Engineer: The target is a MAE-28990/MAE-18760-like HEPN domain-containing protein from unclassified Mesorhizobium, with this sequence: MNETTILKEKLDELEAILESTKELEKRQKANVRTHYQKRQLIAFLRATSYVMLYNALESAMRSVMRSIRENIESEGVSSSEVAEYWRLDIVQAAFLDRMQAGTNHGNLLTDFVPFMTGRPSWDGPKKDRLPFSGNFGQTAAVKLRDSLAITWVAPPHTLGGSDLENVRERRNALAHGLESFTEAGEKVTASDLLEMLERVRRFMLSYLAALEEYRECKGYLKPLGEGLGIDAGPEGTPDSSGGELLQNG
The starting design is a minibinder of 71 residues: MSDFLKNLSKEERKKYKKYAEKFKKQVEKEIKKLEKEIAKIKDPKSAKKKLLLEKLDWALLIKKFIDKFLE

Computed backbone of the complex, before any changes:
């Protein structure tokens, strides 16, 4: 099951919760004696949706990053055949391992020699590492896209992914105790959140599909012509539009 | 890279930066050594030169990481 399918299922579950919350909003006036308690519950459910949504997004990103690293490990290629982003990712992982081990080693560079001439590898915890450390949002998504040289644009009617920044900010405020769930939930309606969810769904399913295509086309490997000195295509092609590569490696 | 440092305590940031500076010095020495070895090889198609250029590419990449990490 791919990351897009798993995210769809999680977002469908959240949508069902928000539809039920919307029904609770319609009925909250029916019982005067319990209005306050039902209002508090409704606000809590609204705010909880930010946490559920953010966690679903981060989980999907963790899964796709892990799957790309696993694919790289299974290629049977040397680390020098891997695209620069992933070679930097390997370097960072190795550097962090050295620092966590207490820095008792003399020459740090000798620890890097084996992976410079060997096969790419991450240990288990490093395969799950994210470049945004709990700050996933539109800016992080665009930065990763650019770092991987993916030609993807946000689909129409997604506000360019601005909802992701709001979801991140709200989840962080809730997680750090800067705002209570009921305070945050009083600021929105279930309908507001359903509209937001639809825009986030559209953005993220498109974005994940682009990352999955990158993985399937082995975008994480160096282009064939760069590593071997073999001409993969004419340099200085007179007609750049006619030189489009329809097959990604 | 700077995002990683932003999520660390002040003491952890200081420790990581000190370690990165030590590593930077080691990488810079290796780059100079590789450049001198490559300059001695006159044959542009030498297999040894190709291997050294590959090692230099890695060293430059590691330096690029360290420079970004220290920003």
């Amino acid at each position: 099951m791919n990351e897009t399918t798993i995210l769809k299922e999680k977002l469908d579950e959240l949508e069902a919760i928000l539809e039920s919350t919307k029904e609770l909003e319609k009925r909250q006036k029916a019982n005067v004696r319990t209005h306050y308690q039902k209002r508090q519950l409704i606000a809590f459910l609204r705010a909880t949706s930010y946490v559920m949504l953010y966690n679903a997004l981060e989980s999907a990103m963790r899964s796709v990053m892990r799957s790309i690293r696993e694919n790289i490990e299974s290629e049977g290629v040397s680390s020098s055949e891997v695209a620069e982003y992933w070679r930097l990712d390997i370097v960072q992982a190795a550097f962090l391992d050295r620092m966590q081990a207490g820095t008792n080693h003399g020459n740090l560079l000798t620890d890097f020699v084996p992976f410079m001439t060997g096969r790419p590898s991450w240990d288990g915890p490093k395969k799950d590492r994210l470049p945004f450390s709990g700050n996933f949002g539109q800016t992080a998504a665009v930065k990763l896209r650019d770092s991987l040289a993916i030609t993807w644009v946000a689909p129409p009617h997604t506000l360019g992914g601005s909802d992701l920044e709001n979801v991140r900010e709200r989840r962080n405020a809730l997680a750090h105790g800067l705002e209570s769930f009921t305070e945050a939930g009083e600021k929105v309606t279930a309908s507001d959140l359903l509209e937001m969810l639809e825009r986030v769904r559209r953005f993220m399913l498109s974005y994940l599909a682009a990352l999955e295509e990158y993985r399937e086309c082995k975008g994480y490997l160096k282009p064939l012509g760069e590593g071997l000195g073999i001409d993969a295509g004419p340099e200085g092609t007179p007609d750049s539009s006619g030189g489009e590569l329809l097959q990604n490696g | 890279m700077s995002d990683f440092l932003k999520n660390l305590s002040k003491e952890e940031r200081k420790k990581y930066k000190k370690y990165a500076e030590k590593f930077k010095k080691q990488v810079e020495k290796e780059i100079k050594k590789l450049e001198k070895e490559i300059a001695k090889i006159k044959d542009p198609k030498s297999a040894k030169k190709k291997l050294l250029l590959e090692k230099l590419d890695w060293a430059l990449l590691i330096k690029k990481f360290i420079d970004k990490f220290l920003e």
Where does it sit on the target?

Analyst: Mostly against two target helices, roughly Glu84 to Gln100 and Leu108 to Thr117, and the loop between them. Much of that surface is greasy: Val91, Phe95, Leu96, Leu109, Phe112, Met116. Charged Glu84 and Arg87 lie near one end, while the loop, around His105 and Gly106, offers polar backbone. The binder covers this mainly with its helices 2 and 3, and Phe4 on helix 1 adds a contact with Leu96. The structures and binding outcomes here are all computer estimates, and none has been measured. I call the best design so far the parent; at first, that is the starting design.

Engineer: The first mutant changes lysine 22 to aspartate on helix 2 and lysine 55 to tyrosine on helix 3. Pick the right word for its predicted binding: stronger or weaker?

Analyst: Stronger, by a large predicted margin, so this mutant becomes the parent. Lys55 has no steady contact with the target, whereas Tyr55 rests against the target's Leu109, Val113 and Met116. An aromatic ring probably suits that greasy patch better than a charged chain does. Position 22 changes sign but only grazes the target's His105 either way. The whole pose also shifts, and the binder's Tyr19 gains a hydrogen bond to the backbone of the target's Thr103, so neither replacement can claim the gain alone.

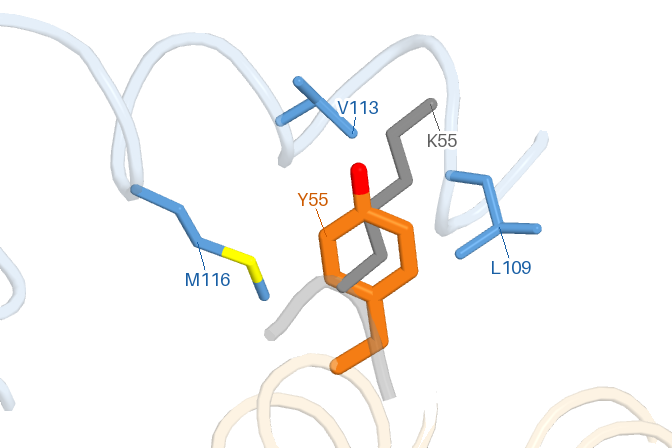
Close-up of lysine 55 to tyrosine, with the old side chain in gray, the new one in orange, and the target's Leu109, Val113 and Met116 in blue. Throughout, dashed lines are the polar contacts of just the one model drawn; the text follows the consensus of the predictions, so the two can differ.

Engineer: Now two helix 2 replacements: phenylalanine 23 to serine and glutamine 26 to glutamate. True or false: the pair strengthens predicted binding to the target.

Analyst: True; predicted binding improves, and this mutant is the new parent. Phe23 packs against the target's Phe95, His105 and Phe112. Ser23 keeps only Phe95 but adds a hydrogen bond to His105. Gln26 leans on His105, while Glu26 has just light contacts along the loop. Counting these contacts alone would not predict a gain. The pose moves again, though, bringing the binder's Tyr19 onto Thr103 and Asp22 onto His105. Perhaps a small polar side chain at 23 suits the loop edge better than a bulky ring, but the pair was changed together.

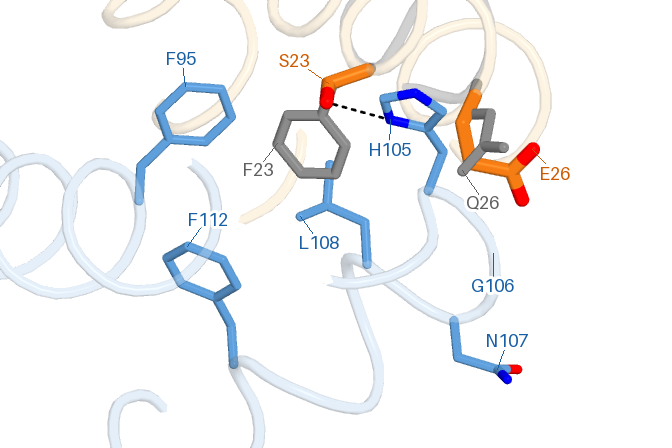
Close-up of phenylalanine 23 to serine and glutamine 26 to glutamate, with the target's Phe95, His105, Gly106, Asn107, Leu108 and Phe112.

Engineer: On helix 3, aspartate 57 to glutamate and tryptophan 58 to isoleucine. Give me a call on the predictions: keep, cut, or indifferent?

Analyst: Keep; predicted binding improves, and the parent changes again. Asp57 merely brushes the target's Leu228, but Glu57 forms salt bridges with Arg87 and Lys222. Trp58 packs on Ser79, Arg87, Val91 and Met116 and hydrogen-bonds to Ser80. Ile58 gives those up, except Met116, and settles on Leu109 and Val113 as well. Opposite charges pairing at 57 is a likely help, though the mutant can't separate it from the change at 58. Elsewhere, the side chain of Glu26 now hydrogen-bonds to the backbone of the target's Gly106, Asn107 and Leu108.

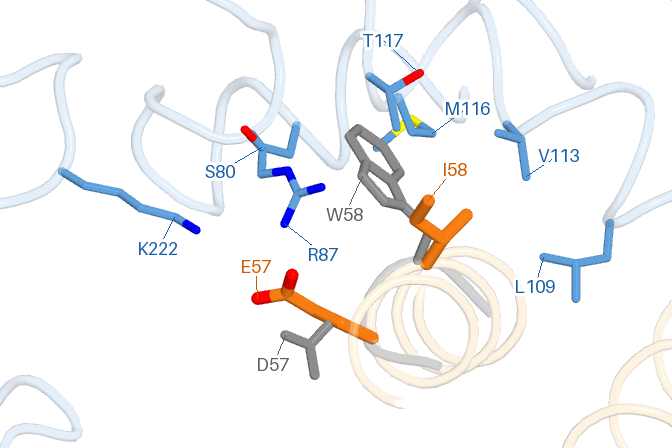
Close-up of tryptophan 58 to isoleucine and aspartate 57 to glutamate, with the target's Ser80, Arg87, Leu109, Val113, Met116, Thr117 and Lys222.

Engineer: Back on helix 2, tyrosine 19 to valine comes with glutamate 26 to leucine. What does the pair do to predicted binding?

Analyst: It weakens it greatly, so the parent stays. In the parent, Tyr19 packs on the target's Phe95, Arg98, Met99, Gly102, Thr103 and His105 and hydrogen-bonds to the backbone of Thr103; Glu26 holds the loop backbone. The model finds no dependable placement for this mutant, so there are no new contacts to read. A likely reason is that both replacements remove side chains able to hydrogen-bond. Which one hurts more is unknown.

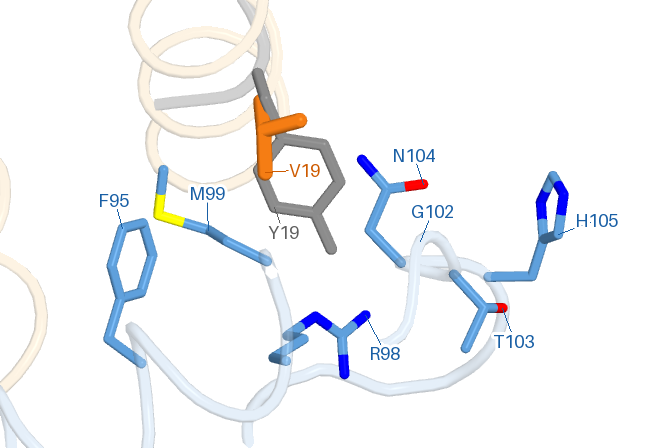
Close-up of tyrosine 19 to valine, with the target's Phe95, Arg98, Met99, Gly102, Thr103, Asn104 and His105.

Engineer: Next, glutamate 12 to lysine on helix 2 and lysine 49 to arginine on helix 3. Stronger or weaker predicted binding?

Analyst: Neither; the two are predicted to be about equal, and the parent stays. None of the four side chains, old or new, makes a steady contact with the target. That probably explains the flat result, even though position 12 reverses its charge.

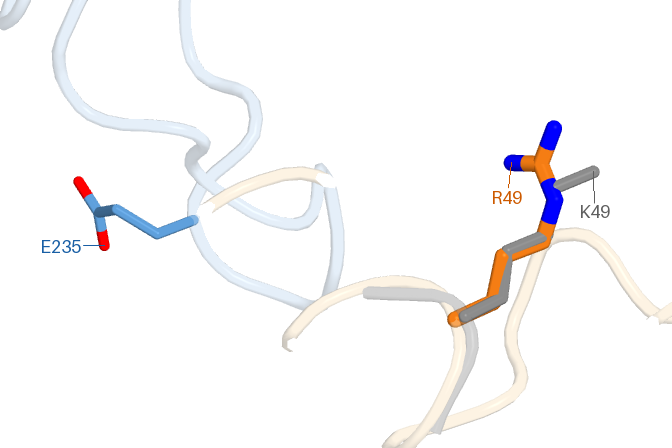
Close-up of lysine 49 to arginine, with the target's Glu235.

Engineer: Phenylalanine 4 to tyrosine on helix 1, again with glutamate 12 to lysine. True or false: this strengthens predicted binding.

Analyst: False; predicted binding is essentially unchanged, and the parent stays. Phe4 packs on the target's Leu96, Met99 and Gln100. Tyr4 stays on Leu96 and Met99 and hydrogen-bonds to Gln100 instead. The ring is kept, which likely preserves most of what this position offers, and the added polar contact brings no visible benefit. Position 12 still doesn't reach the target.

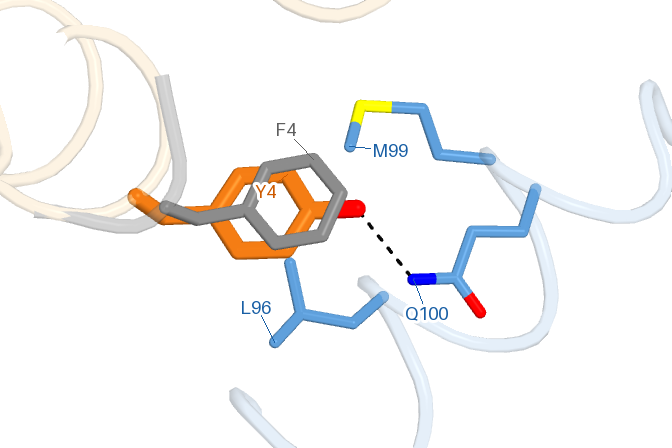
Close-up of phenylalanine 4 to tyrosine, with the target's Leu96, Met99 and Gln100.

Engineer: Tyrosine 19 to lysine, with isoleucine 62 to valine on helix 3. Keep, cut, or indifferent, going by the predictions?

Analyst: Cut; predicted binding is far worse, and the parent stays. Lys19 touches only the target's Met99, by packing and by a hydrogen bond to its backbone, so most of Tyr19's contacts vanish. Val62 stays on Phe112 but trades Leu108 for Val91. The binder's Asp22 also loses His105, and Glu26 loses its bond to Gly106. Lysine has no aromatic ring to spread over this surface, a plausible cause, though valine 62 may share the blame.

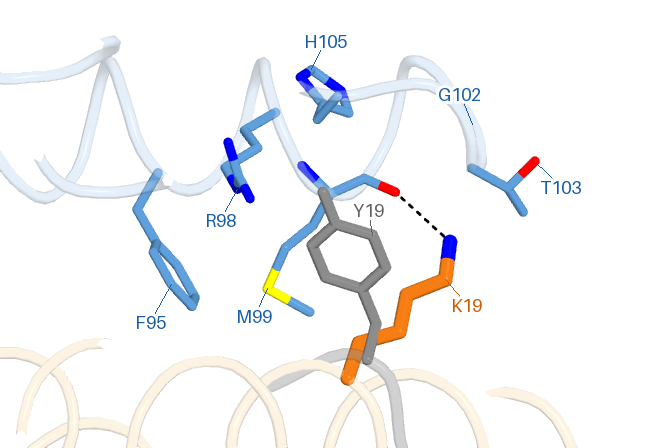
Close-up of tyrosine 19 to lysine, with the target's Phe95, Arg98, Met99, Gly102, Thr103 and His105.

Engineer: Two helix 3 replacements: isoleucine 58 to leucine and isoleucine 62 to alanine. What do they do to predicted binding?

Analyst: They weaken it by a large margin, and the parent stays. Leu58 keeps the target's Val113 and Met116 but loses Leu109. Ala62 keeps Phe112 but loses Leu108. Alanine is small, so it probably fills less of the greasy surface. Glu26 also drops its contacts with Gly106. The pair doesn't show how the damage divides.

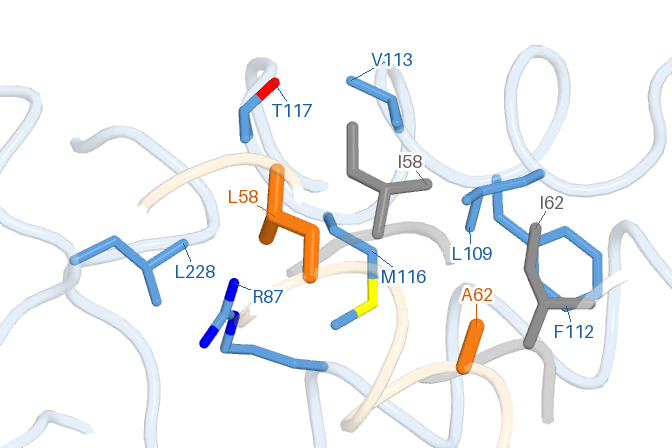
Close-up of isoleucine 58 to leucine and isoleucine 62 to alanine, with the target's Arg87, Leu109, Phe112, Val113, Met116, Thr117 and Leu228.

Engineer: Glutamate 26 to glutamine and glutamate 57 to leucine. Stronger or weaker predicted binding?

Analyst: Weaker, plainly though not drastically, and the parent stays. Gln26 only skims the target's Gly106 and Leu108, without the backbone hydrogen bonds Glu26 makes. Leu57 loses the salt bridges to Arg87 and Lys222, keeping a faint touch on Arg87. Losing two negative charges likely matters, at least at 57, where the partners are positive. Tyr19 gains a hydrogen bond to Arg98, which evidently doesn't compensate in the prediction.

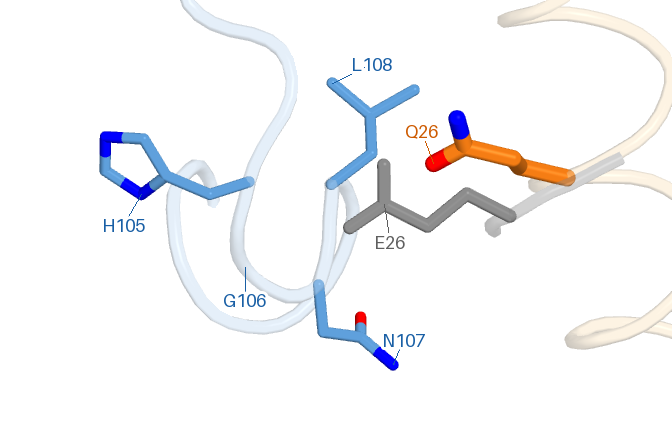
Close-up of glutamate 26 to glutamine, with the target's His105, Gly106, Asn107 and Leu108.

Engineer: Leucine 34 to tyrosine, near the end of helix 2, and isoleucine 58 to leucine. True or false: they strengthen predicted binding.

Analyst: False; predicted binding gets much weaker, and the parent stays. The local contacts don't explain why. Tyr34 packs on the target's Leu109, which Leu34 only grazes, and Leu58 keeps Leu109, Val113 and Met116 while adding Phe112. The visible loss is farther off, where Glu26 gives up its hydrogen bonds to the backbone of Gly106 and Asn107. Leucine 58 has now appeared in two poor mutants, each time with a partner.

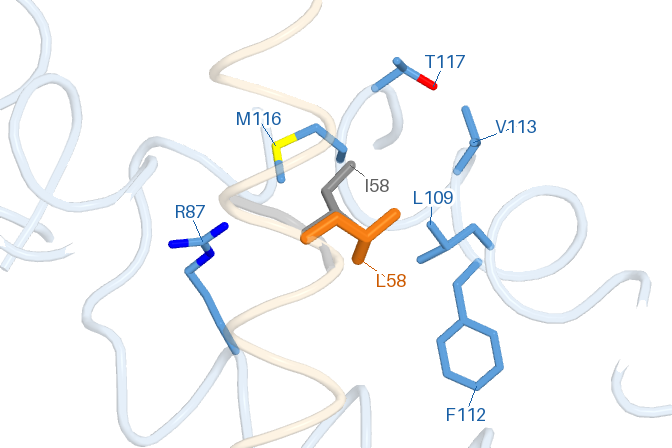
Close-up of isoleucine 58 to leucine, with the target's Arg87, Leu109, Phe112, Val113, Met116 and Thr117.

Engineer: Tyrosine 19 to arginine and serine 23 to isoleucine. What's the call on predicted binding: keep, cut, or indifferent?

Analyst: Cut; predicted binding is far worse, and the parent stays. The model can't place this mutant reliably, so only the old contacts are known: Tyr19's broad set around Phe95, Met99 and the loop, and Ser23's packing on Phe95. Arginine, like valine and lysine before it, lacks tyrosine's ring and hydroxyl, a likely handicap. Isoleucine 23 can't be cleared.

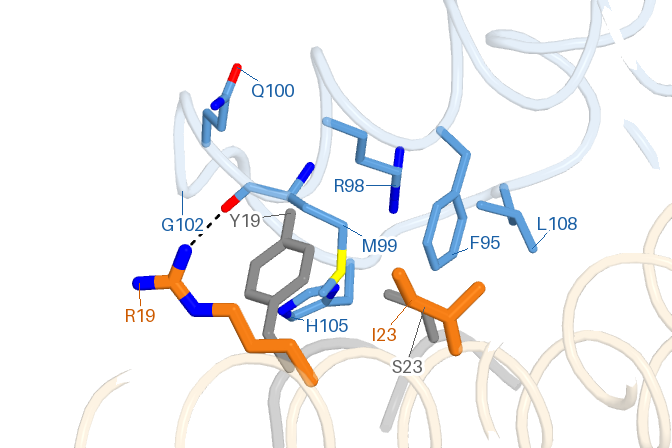
Close-up of tyrosine 19 to arginine and serine 23 to isoleucine, with the target's Phe95, Arg98, Met99, Gln100, Gly102, His105 and Leu108.

Engineer: Methionine 1 to serine and aspartate 3 to lysine, at the start of the chain. What do they do to predicted binding?

Analyst: Nothing notable; predicted binding holds steady, and the parent stays. Position 1 has no steady contact before or after. Asp3 grazes the target's Pro131, Phe132 and Ser133, and Lys3 packs more firmly on Phe132 and Ser133. This spot is probably too marginal for that to count.

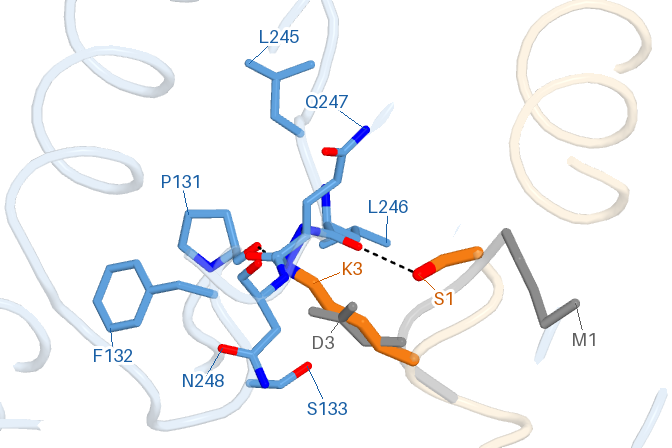
Close-up of aspartate 3 to lysine and methionine 1 to serine, with the target's Pro131, Phe132, Ser133, Leu245, Leu246, Gln247 and Asn248.

Engineer: On helix 3, isoleucine 62 to phenylalanine and phenylalanine 65 to asparagine. Stronger or weaker predicted binding?

Analyst: Weaker, by a large margin, and the parent stays. Phe62 keeps the target's Phe112 and reaches Val91, but loses Leu108. Asn65 keeps Val91 and Gln92 but loses Phe95. A polar side chain is likely a poor match for that greasy spot. Glu26 also loses its hydrogen bonds to Gly106 and Asn107, and the two replacements can't be told apart.

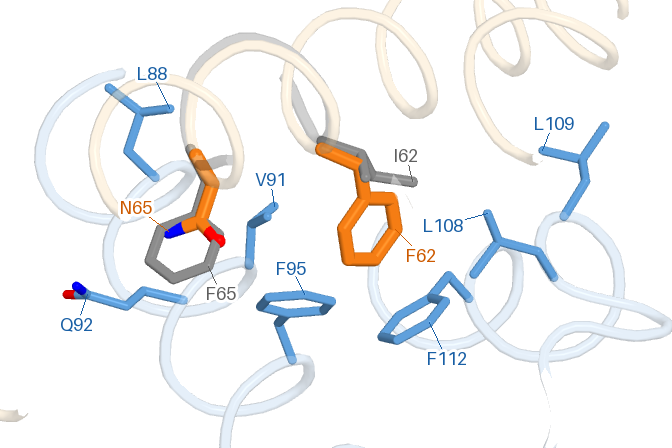
Close-up of isoleucine 62 to phenylalanine and phenylalanine 65 to asparagine, with the target's Leu88, Val91, Gln92, Phe95, Leu108, Leu109 and Phe112.

Engineer: Tyrosine 16 to isoleucine on helix 2 and alanine 59 to tyrosine on helix 3. True or false: predicted binding gets stronger.

Analyst: False; it gets much weaker, and the parent stays. Tyr16 packs on the target's Met99 and Gln100, and Ala59 on Leu109. No trustworthy pose emerges for the mutant. Both replacements change side-chain size considerably, so a poorer fit is plausible, but its source is unclear.

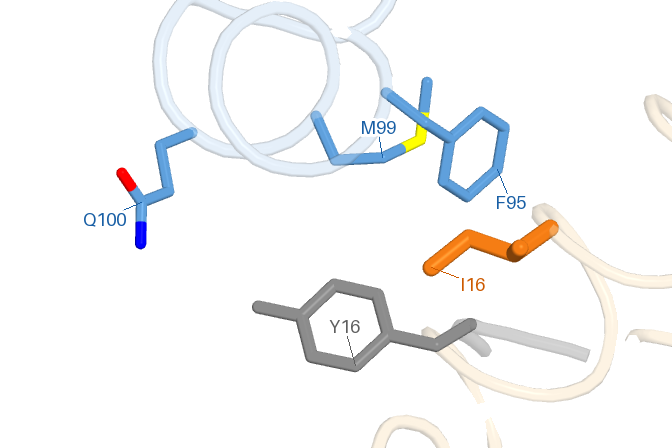
Close-up of tyrosine 16 to isoleucine, with the target's Phe95, Met99 and Gln100.

Engineer: Tyrosine 19 to phenylalanine and phenylalanine 65 to leucine. Keep, cut, or indifferent, as predicted?

Analyst: Cut; predicted binding is far worse, and the parent stays. Phe19 still packs on the target's Phe95, Arg98 and Met99 and gains Asn104, but it loses Gly102, Thr103, His105 and the hydrogen bond to the backbone of Thr103. Leu65 touches the same three residues as Phe65. The missing hydroxyl at 19 is therefore a reasonable suspect, though not an isolated one.

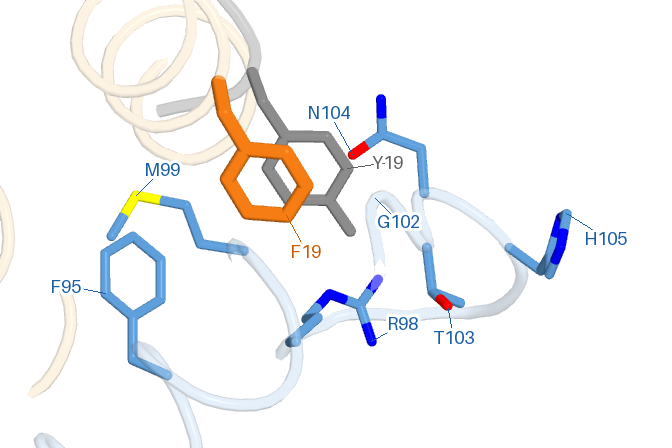
Close-up of tyrosine 19 to phenylalanine, with the target's Phe95, Arg98, Met99, Gly102, Thr103, Asn104 and His105.

Engineer: Aspartate 22 to isoleucine and leucine 61 to arginine. What do they do to predicted binding?

Analyst: They weaken it greatly, and the parent stays. Asp22 packs on the target's His105, and Leu61 on Glu84, Arg87 and Leu88. The mutant has no reliable pose. Each replacement swaps charged for greasy or the reverse, a likely mismatch with surroundings that suit the parent, but the share of each is unknown.

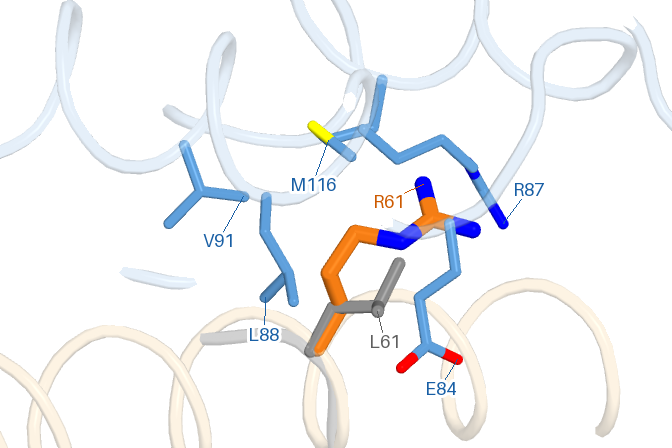
Close-up of leucine 61 to arginine, with the variant laid onto the earlier design's pose and the target's Glu84, Arg87, Leu88, Val91 and Met116.

Engineer: So which design stands as the overall best?

Analyst: The mutant carrying glutamate 57 and isoleucine 58, on top of aspartate 22, serine 23, glutamate 26 and tyrosine 55. Its predicted binding is far better than the starting design's. Its sequence is: MSDFLKNLSKEERKKYKKYAEDSKKEVEKEIKKLEKEIAKIKDPKSAKKKLLLEYLEIALLIKKFIDKFLE

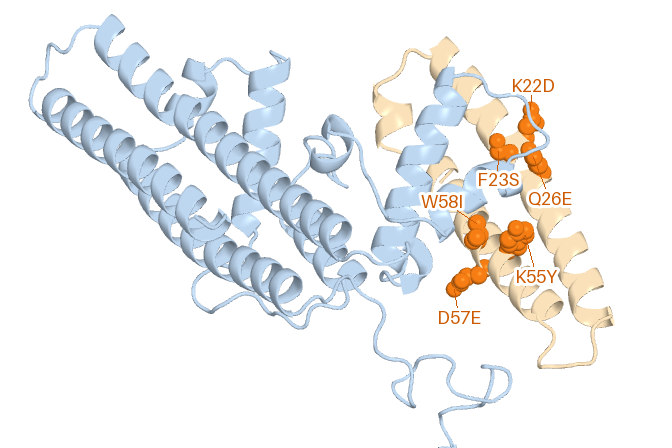
The whole final complex, with the target in pale blue, the binder in pale orange, and the side chains that differ from the start as orange spheres.

Engineer: What does this target want from a binder?

Analyst: The predictions favor tyrosine at 19 most consistently. Valine, lysine, arginine and phenylalanine all do far worse there, which suggests that both ring and hydroxyl matter where the target's Phe95 and Met99 meet the loop. Facing that loop, they favor glutamate at 26, hydrogen-bonding to the backbone; leucine and glutamine both sit in weaker mutants.

On helix 3, they favor greasy side chains of the right shape: isoleucine at 58 and 62, leucine at 61 and phenylalanine at 65, against the surface running from Leu88 to Met116. Even close substitutes there appear only in losing pairs. Tyrosine 55 adds to that greasy contact, and glutamate 57 suits the positive Arg87 and Lys222. On helix 2, tyrosine 16, aspartate 22 and serine 23 are also best left alone.

What to avoid is a polar side chain at 65, a charged one at 61, or the loss of the negative charge at 57. Positions 1, 3, 4, 12 and 49 tolerate the replacements tried, so they offer freedom but little predicted gain. Every mutant here changes two residues at once, so each of these lessons is a lean, not a proof; testing the replacements singly would sharpen them.